# Side-chain edits at the interface of a nanobody and a GNAT acetyltransferase

A helical tryptophan, flanked by a lysine and an isoleucine, marked the site studied on the GNAT family acetyltransferase of Paucilactobacillus hokkaidonensis. The binder was a nanobody of 124 residues. All structures and outcomes described here were computed, and none was measured.

Target sequence: MEIRKVNLKTDLSDISLVYAKSWKHAYARIIPAQYLNELVGDKWISILSKSDREMLVLDNEGQSVGVVTFGVARDSEYSSEGELMSIYLLPEYIHKGYGTKLLKKAEIRLVELGYATIYLWVLAANNSGRNFYKQQGFHVAGNQREIEIGGSNLTEIRYIKNL

Starting nanobody sequence: QVQLQESGGGLVQTGGSLRLSCKASGRTSGIEEMAWSRQAPGKQREFVASISLIFDIIYYSGSVKGRFTVSRDNAKETVYLQMNDLKPEDSAVYYCAADDYFSYTDNTKPYQYWGRGTQVTVSS

The two are predicted to dock like this:
Amino acid sequence: MEIRKVNLKTDLSDISLVYAKSWKHAYARIIPAQYLNELVGDKWISILSKSDREMLVLDNEGQSVGVVTFGVARDSEYSSEGELMSIYLLPEYIHKGYGTKLLKKAEIRLVELGYATIYLWVLAANNSGRNFYKQQGFHVAGNQREIEIGGSNLTEIRYIKNL
Amino acid sequence: QVQLQESGGGLVQTGGSLRLSCKASGRTSGIEEMAWSRQAPGKQREFVASISLIFDIIYYSGSVKGRFTVSRDNAKETVYLQMNDLKPEDSAVYYCAADDYFSYTDNTKPYQYWGRGTQVTVSS
Repeated sequence: MEIRKVNLKTDLSDISLVYAKSWKHAYARIIPAQYLNELVGDKWISILSKSDREMLVLDNEGQSVGVVTFGVARDSEYSSEGELMSIYLLPEYIHKGYGTKLLKKAEIRLVELGYATIYLWVLAANNSGRNFYKQQGFHVAGNQREIEIGGSNLTEIRYIKNL
Repeated sequence: QVQLQESGGGLVQTGGSLRLSCKASGRTSGIEEMAWSRQAPGKQREFVASISLIFDIIYYSGSVKGRFTVSRDNAKETVYLQMNDLKPEDSAVYYCAADDYFSYTDNTKPYQYWGRGTQVTVSS
């Protein structure tokens, strides 16, 4: 098991599959099943190939089984902060400390980029994700936004951490 | 290369409803995101809502959640903003925007394409 920089030429199919499987597992009770069932393994390739984000991958014998995505804030009102956009693992690899290892590597890189503060958005209904981020030293920033996925209205909560 | 035309603005009383339309024309096949923003006199432009055309994920600002709804008609290349329970503070010029790349959640980012806007006025 190794954490390394993404290779955009060889890793994108694996990473897109990590996203799809992680969504189906993590959001099964939050996002409508019809929407989740229609997610195909290559759905994220186009978005992930764009160069406005950094990715570190968890490599198991040449397979990317986890990913952390981060970089310049996508929300311009928080442009002085770094953004942690996602941490996803294949379901077989969760609850083994790999999420913590990926996050710590991303935080080191965000410090190197000059950020003193980082933030993320997490679904309010995602109790597991919210607990993970609290354990990692994030706290609720007070901001919320609304999204609609598969016809369901959901709330995202902004969490913030001083590095 | 892409033109956006808003319609449906007008004068309405508090509590009323309006439906805005944004029709995209030109080279539209690469559009990945469409959005609504608004600007009141003397204020900065404000994000209202956006839709990712790849994932069909819709974002709403907190000030309009529960009152405004985004929908689209892919065959007509049109995005709609249904505005219900309108308040005087919703009075603004409403702009449609679009982008060829990346689904953004940034409420102030410079979208690549912008319409000329449509005026919404909510009277007391």

Residues were numbered sequentially along each chain, without an antibody numbering scheme. In the starting model, the binder's CDR2 loop lay against that tryptophan, W44, while binder I58 and Y60 formed backbone hydrogen bonds with target strand residues E148 and E146. CDR3 reached the target loops bearing K50 and S76. Each candidate was made from, and compared with, the best design so far, called the working design.

## The target helix and the adjoining K50 loop

The first candidate, F102P, replaced a CDR3 phenylalanine that rested against target K50. In silico, its affinity fell far below that of the working design. No reliable pose emerged, although proline could have both removed the packing surface and constrained the loop unfavorably.

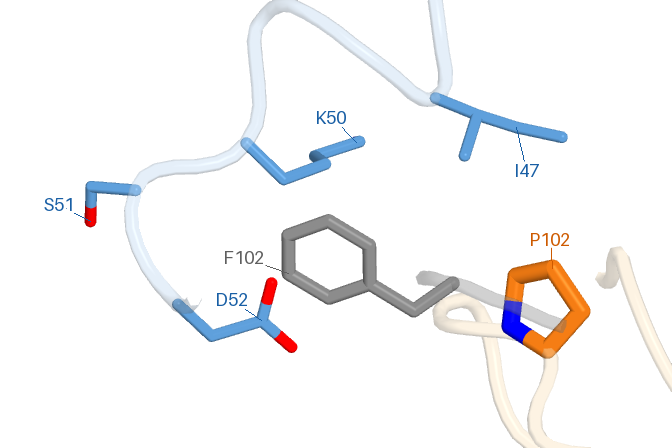
F102P overlaid on the earlier pose, with the old side chain gray, the new one orange, and target I47, K50, S51 and D52 blue. These views use one predicted model apiece and draw its polar contacts as dashes; the text counts only contacts that most of the models share.

In CDR2, F55D put aspartate in place of a ring that contacted target K43, W44 and I47, at a position whose backbone hydrogen-bonded to target Y35. Predicted engagement faded sharply. The binder could not be placed with confidence, perhaps because a short, charged group was costly to bury against largely nonpolar neighbors.

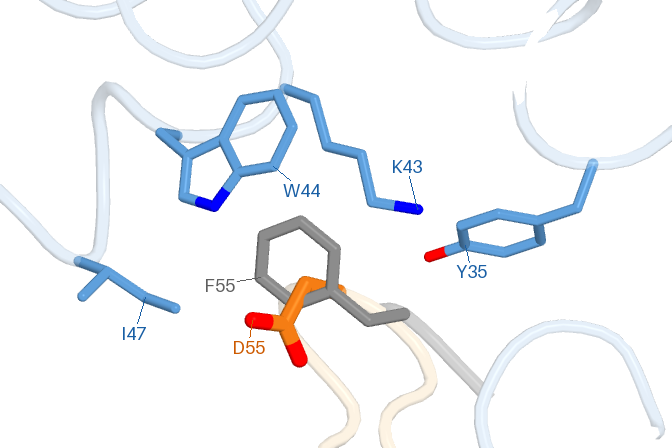
F55D beside target Y35, K43, W44 and I47.

I54F enlarged the adjacent isoleucine, whose backbone formed a hydrogen bond with target K43. The computed result was a setback. The pose was uncertain, but a bulky ring might have displaced the backbone that made this bond.

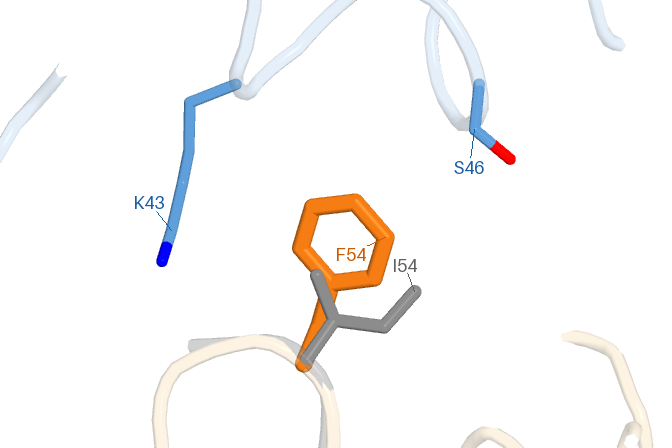
I54F overlaid on the earlier pose, near target K43 and S46.

F55K exchanged the ring lying against target K43, W44 and I47 for lysine. The edit amounted to a large downgrade in predicted binding, and no dependable geometry resulted. Since both charges had now fared poorly here, lost hydrophobic packing was a simpler explanation than repulsion from K43 alone.

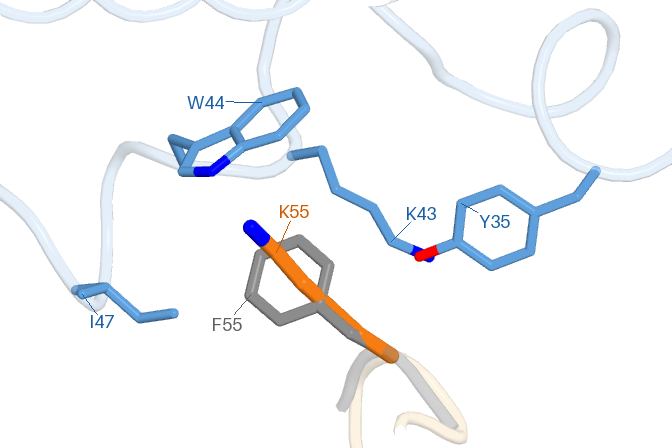
F55K among target Y35, K43, W44 and I47.

In CDR1, E32D shortened a glutamate that only grazed target S46 and K50. This candidate was expected to bind far less tightly than the working design. Its contacts were unresolved, but because the charge was preserved, the reach of the carboxylate may have mattered.

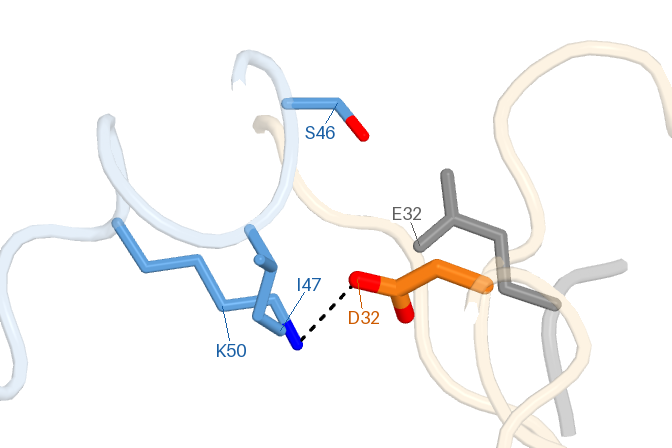
E32D near target S46, I47 and K50.

## The S76 loop and the surface facing CDR2

D106Q substituted glutamine for a CDR3 aspartate that sat against target S76 and hydrogen-bonded to both its backbone and its side chain. With this edit, modelled binding appeared greatly diminished. No trustworthy pose was found, and a longer, neutral amide may have been unable to reproduce the paired bonds.

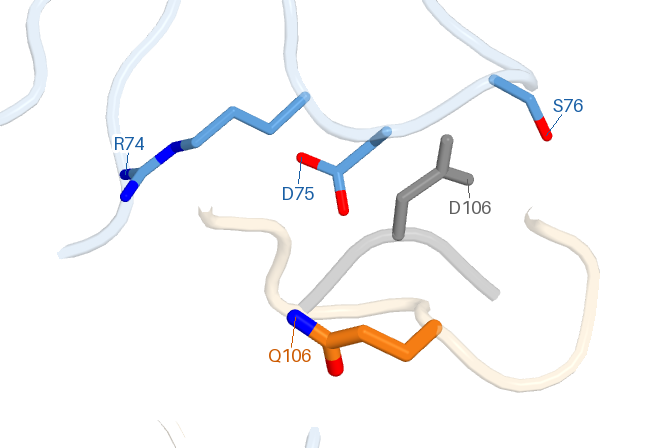
D106Q with target R74, D75 and S76.

N107T altered the next binder residue, an asparagine in only marginal contact with target S76. Computed affinity declined steeply, and the binder's placement became uncertain. So slight a contact did not explain the loss, although threonine's branching could have changed the loop's shape.

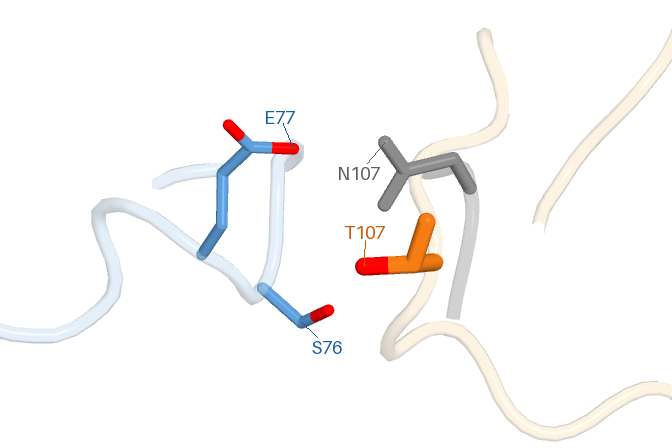
N107T overlaid on the earlier pose, near target S76 and E77.

F55Y added a hydroxyl to the CDR2 ring that met target K43, W44 and I47. Engagement was predicted to weaken greatly. Without a reliable pose, one could only infer that the site lacked room or a hydrogen-bonding partner for the polar tip.

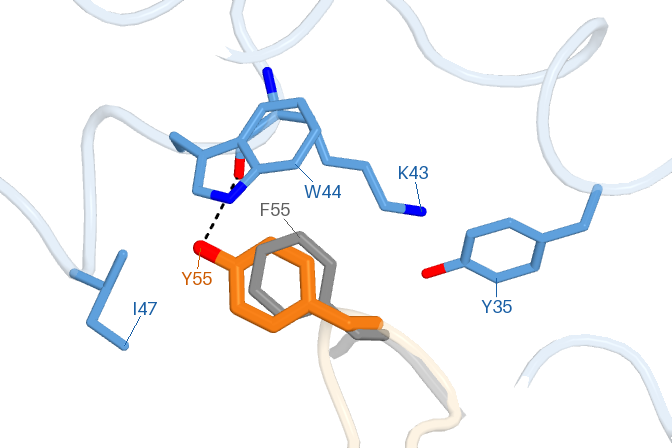
F55Y beside target Y35, K43, W44 and I47.

D106L replaced the aspartate bonded to target S76 with leucine, which is similarly branched but nonpolar. In the prediction, this was a major setback. The new contacts could not be assigned, but leucine's side chain cannot accept hydrogen bonds, which plausibly loosened this part of CDR3.

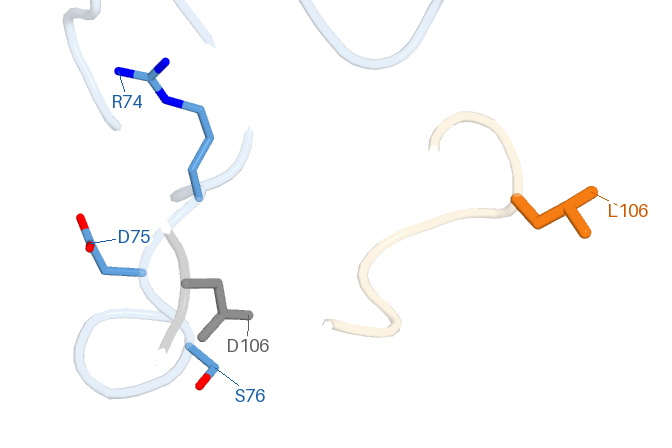
D106L overlaid on the earlier pose, with target R74, D75 and S76.

I57Y introduced tyrosine where a CDR2 isoleucine nestled against target W23 and I149. The edit represented a severe downgrade in modelled binding. No convincing arrangement emerged, possibly because the long ring crowded a space suited to a compact aliphatic group and disturbed the neighboring strand pairing.

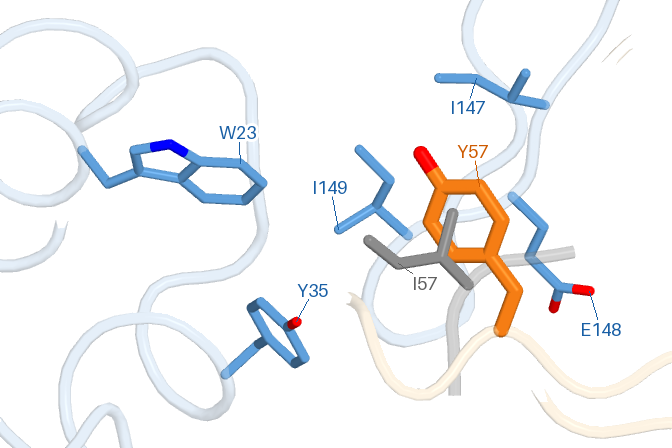
I57Y among target W23, Y35, I147, E148 and I149.

D106T offered target S76 a small hydroxyl-bearing residue in place of the hydrogen-bonded aspartate. The candidate was expected to bind less tightly than the working design, and its pose was unsettled. The loss was milder than with glutamine or leucine, suggesting that a short polar group was a partial substitute.

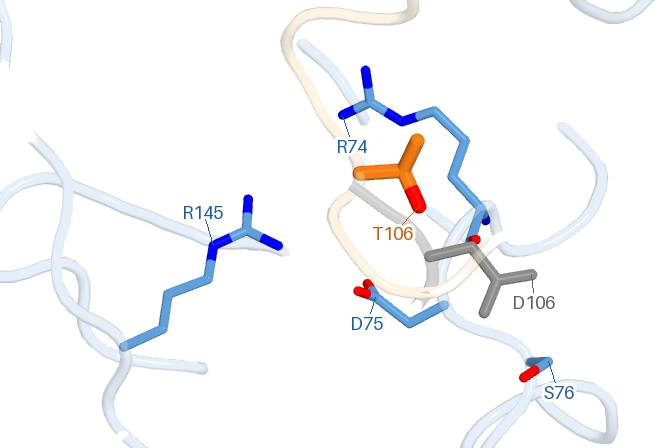
D106T overlaid on the earlier pose, with target R74, D75, S76 and R145.

T108N changed a CDR3 threonine that also hydrogen-bonded to target S76. In its presence, computed binding appeared much reduced. The model gave no firm placement, but the amide may have held its polar atoms at an unsuitable distance from the serine.

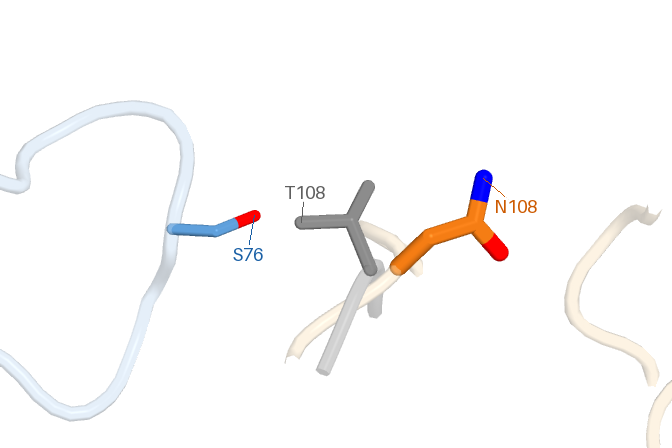
T108N next to target S76.

## CDR3 around target K50, D52 and R74

F102E, made on the still unchanged starting sequence, put glutamate in place of the ring resting on target K50. In silico, affinity improved, and the candidate became the working design. E102 only brushed target I47, while binder Y101 now lay against K50. No salt bridge from E102 was evident, so the gain may have come from a loop rearrangement that glutamate allowed and proline had not.

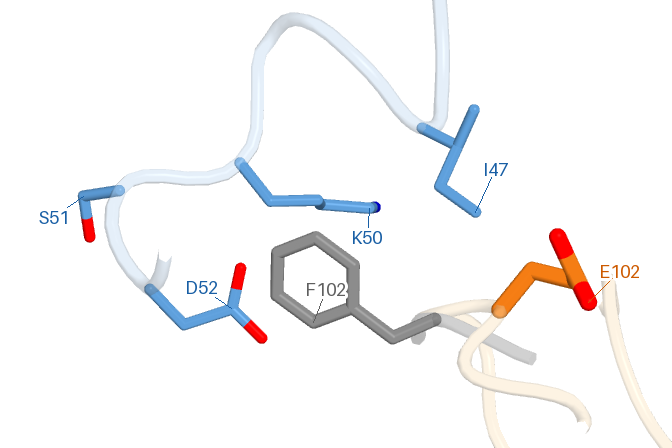
F102E with target I47, K50, S51 and D52.

Y101F removed the hydroxyl from that neighboring tyrosine, which contacted target K50 and D52 and hydrogen-bonded to D52. Predicted engagement dropped sharply, and the edit was discarded. Although no secure pose was available, the lost bond to D52 was the likeliest cause, since the ring itself remained.

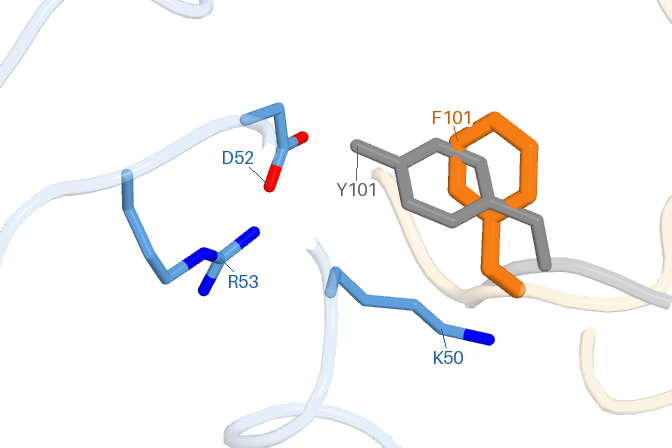
Y101F overlaid on the earlier pose, near target K50, D52 and R53.

P110K replaced a CDR3 proline that had no persistent contact with the target. The computed outcome was an improvement, and the edit was carried forward with F102E. K110 lightly touched target R74, and binder D99 gained a salt bridge to target K50. Lysine and arginine carry like charges, so the benefit more plausibly arose from freeing the backbone and letting D99 reach its partner.

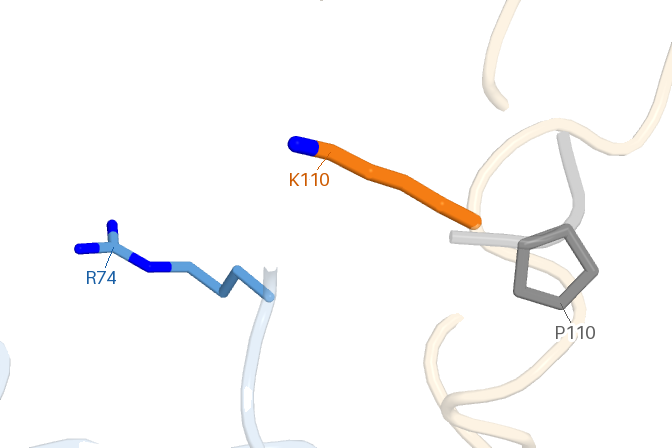
P110K near target R74, with the old binder overlaid on the new pose.

## CDR2 against the W44 helix

F55L substituted leucine for the phenylalanine lying against target K43, W44 and I47. This was an upgrade in predicted binding, and it joined F102E/P110K in the working design. L55 kept all three contacts and the backbone hydrogen bond to target Y35, so the contacts alone did not explain the gain. Unlike aspartate, lysine or tyrosine, leucine is wholly nonpolar, and it may have fitted more comfortably than the larger phenylalanine.

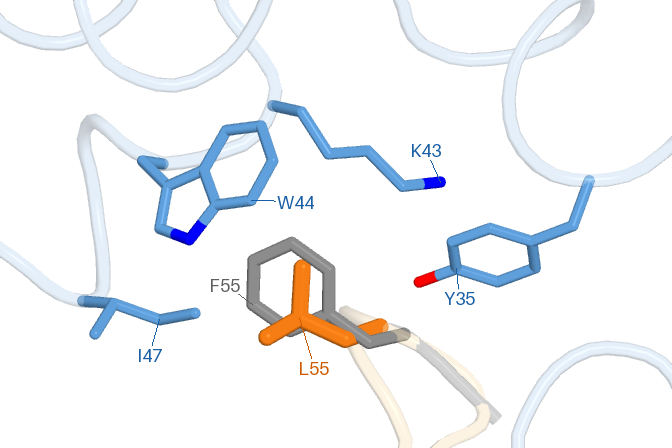
F55L among target Y35, K43, W44 and I47.

I54F was then tried in this new background, where the isoleucine leaned on target I47 as well as bonding through its backbone to target K43. The candidate was expected to bind far less tightly and was not retained. F54 still met I47, and binder Y101 regained contact with target K50, but the bond to K43 disappeared. Binder E32 also lost a hydrogen bond to target S46, binder Y60 its packing against target E146, and binder D99 its salt bridge. Such scattered losses suggested that the ring had shifted the whole nanobody.

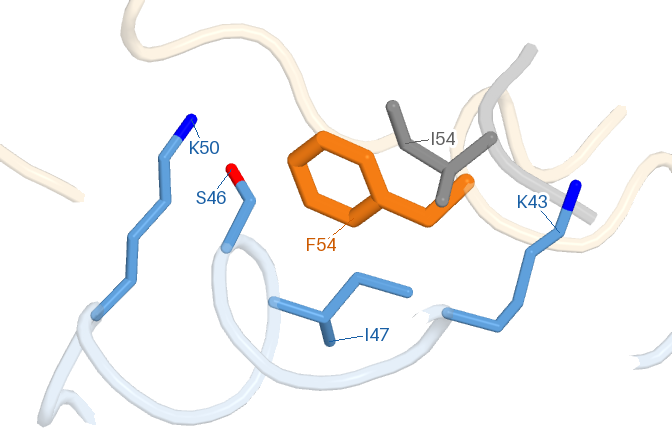
I54F with target K43, S46, I47 and K50.

## The assembled interface

The best design overall was F55L/F102E/P110K, which had a confidently modelled interface and was predicted to bind far better than the starting nanobody.

Final sequence: QVQLQESGGGLVQTGGSLRLSCKASGRTSGIEEMAWSRQAPGKQREFVASISLILDIIYYSGSVKGRFTVSRDNAKETVYLQMNDLKPEDSAVYYCAADDYESYTDNTKKYQYWGRGTQVTVSS

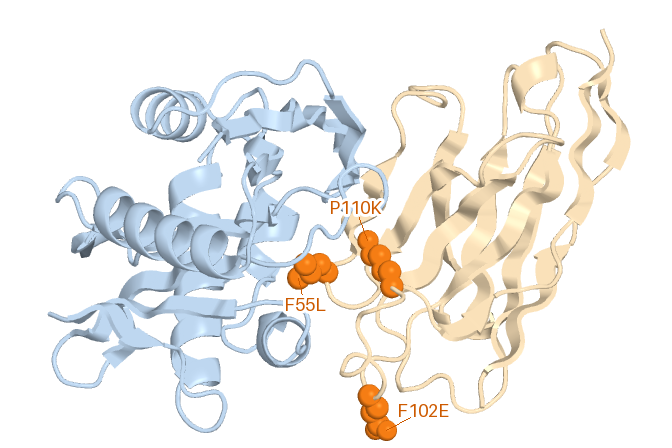
The final complex, with the target pale blue, the binder pale orange, and side chains that differ from the start as orange spheres.

The predictions favored compact, nonpolar side chains in CDR2: I54 against target I47, L55 against target K43, W44 and I47, and I57 against target W23, I147 and I149. Beside them, binder I58 and Y60 paired with the target strand at E148 and E146, while Y59 covered target R145 and I147. These three binder positions were never edited, so their preferences remained untested.

Around target K50, the models favored acidic and aromatic partners. Binder E32 and D99 formed salt bridges with the lysine, E32 also bonded to target S46, and binder Y104 lay against target K50 and D52. Glutamate was preferred at binder position 102 and lysine at 110, the latter hydrogen-bonding to the backbone of target R74 in the final model. Binder Y101, D106, N107 and T108 were not among the final design's main contacts, yet every earlier replacement of them had lowered predicted binding, which argued for keeping them.

The predictions disfavored aromatic bulk at binder positions 54 and 57, a charge or a ring hydroxyl at 55, a shorter acid at 32, and proline at 102 or 110.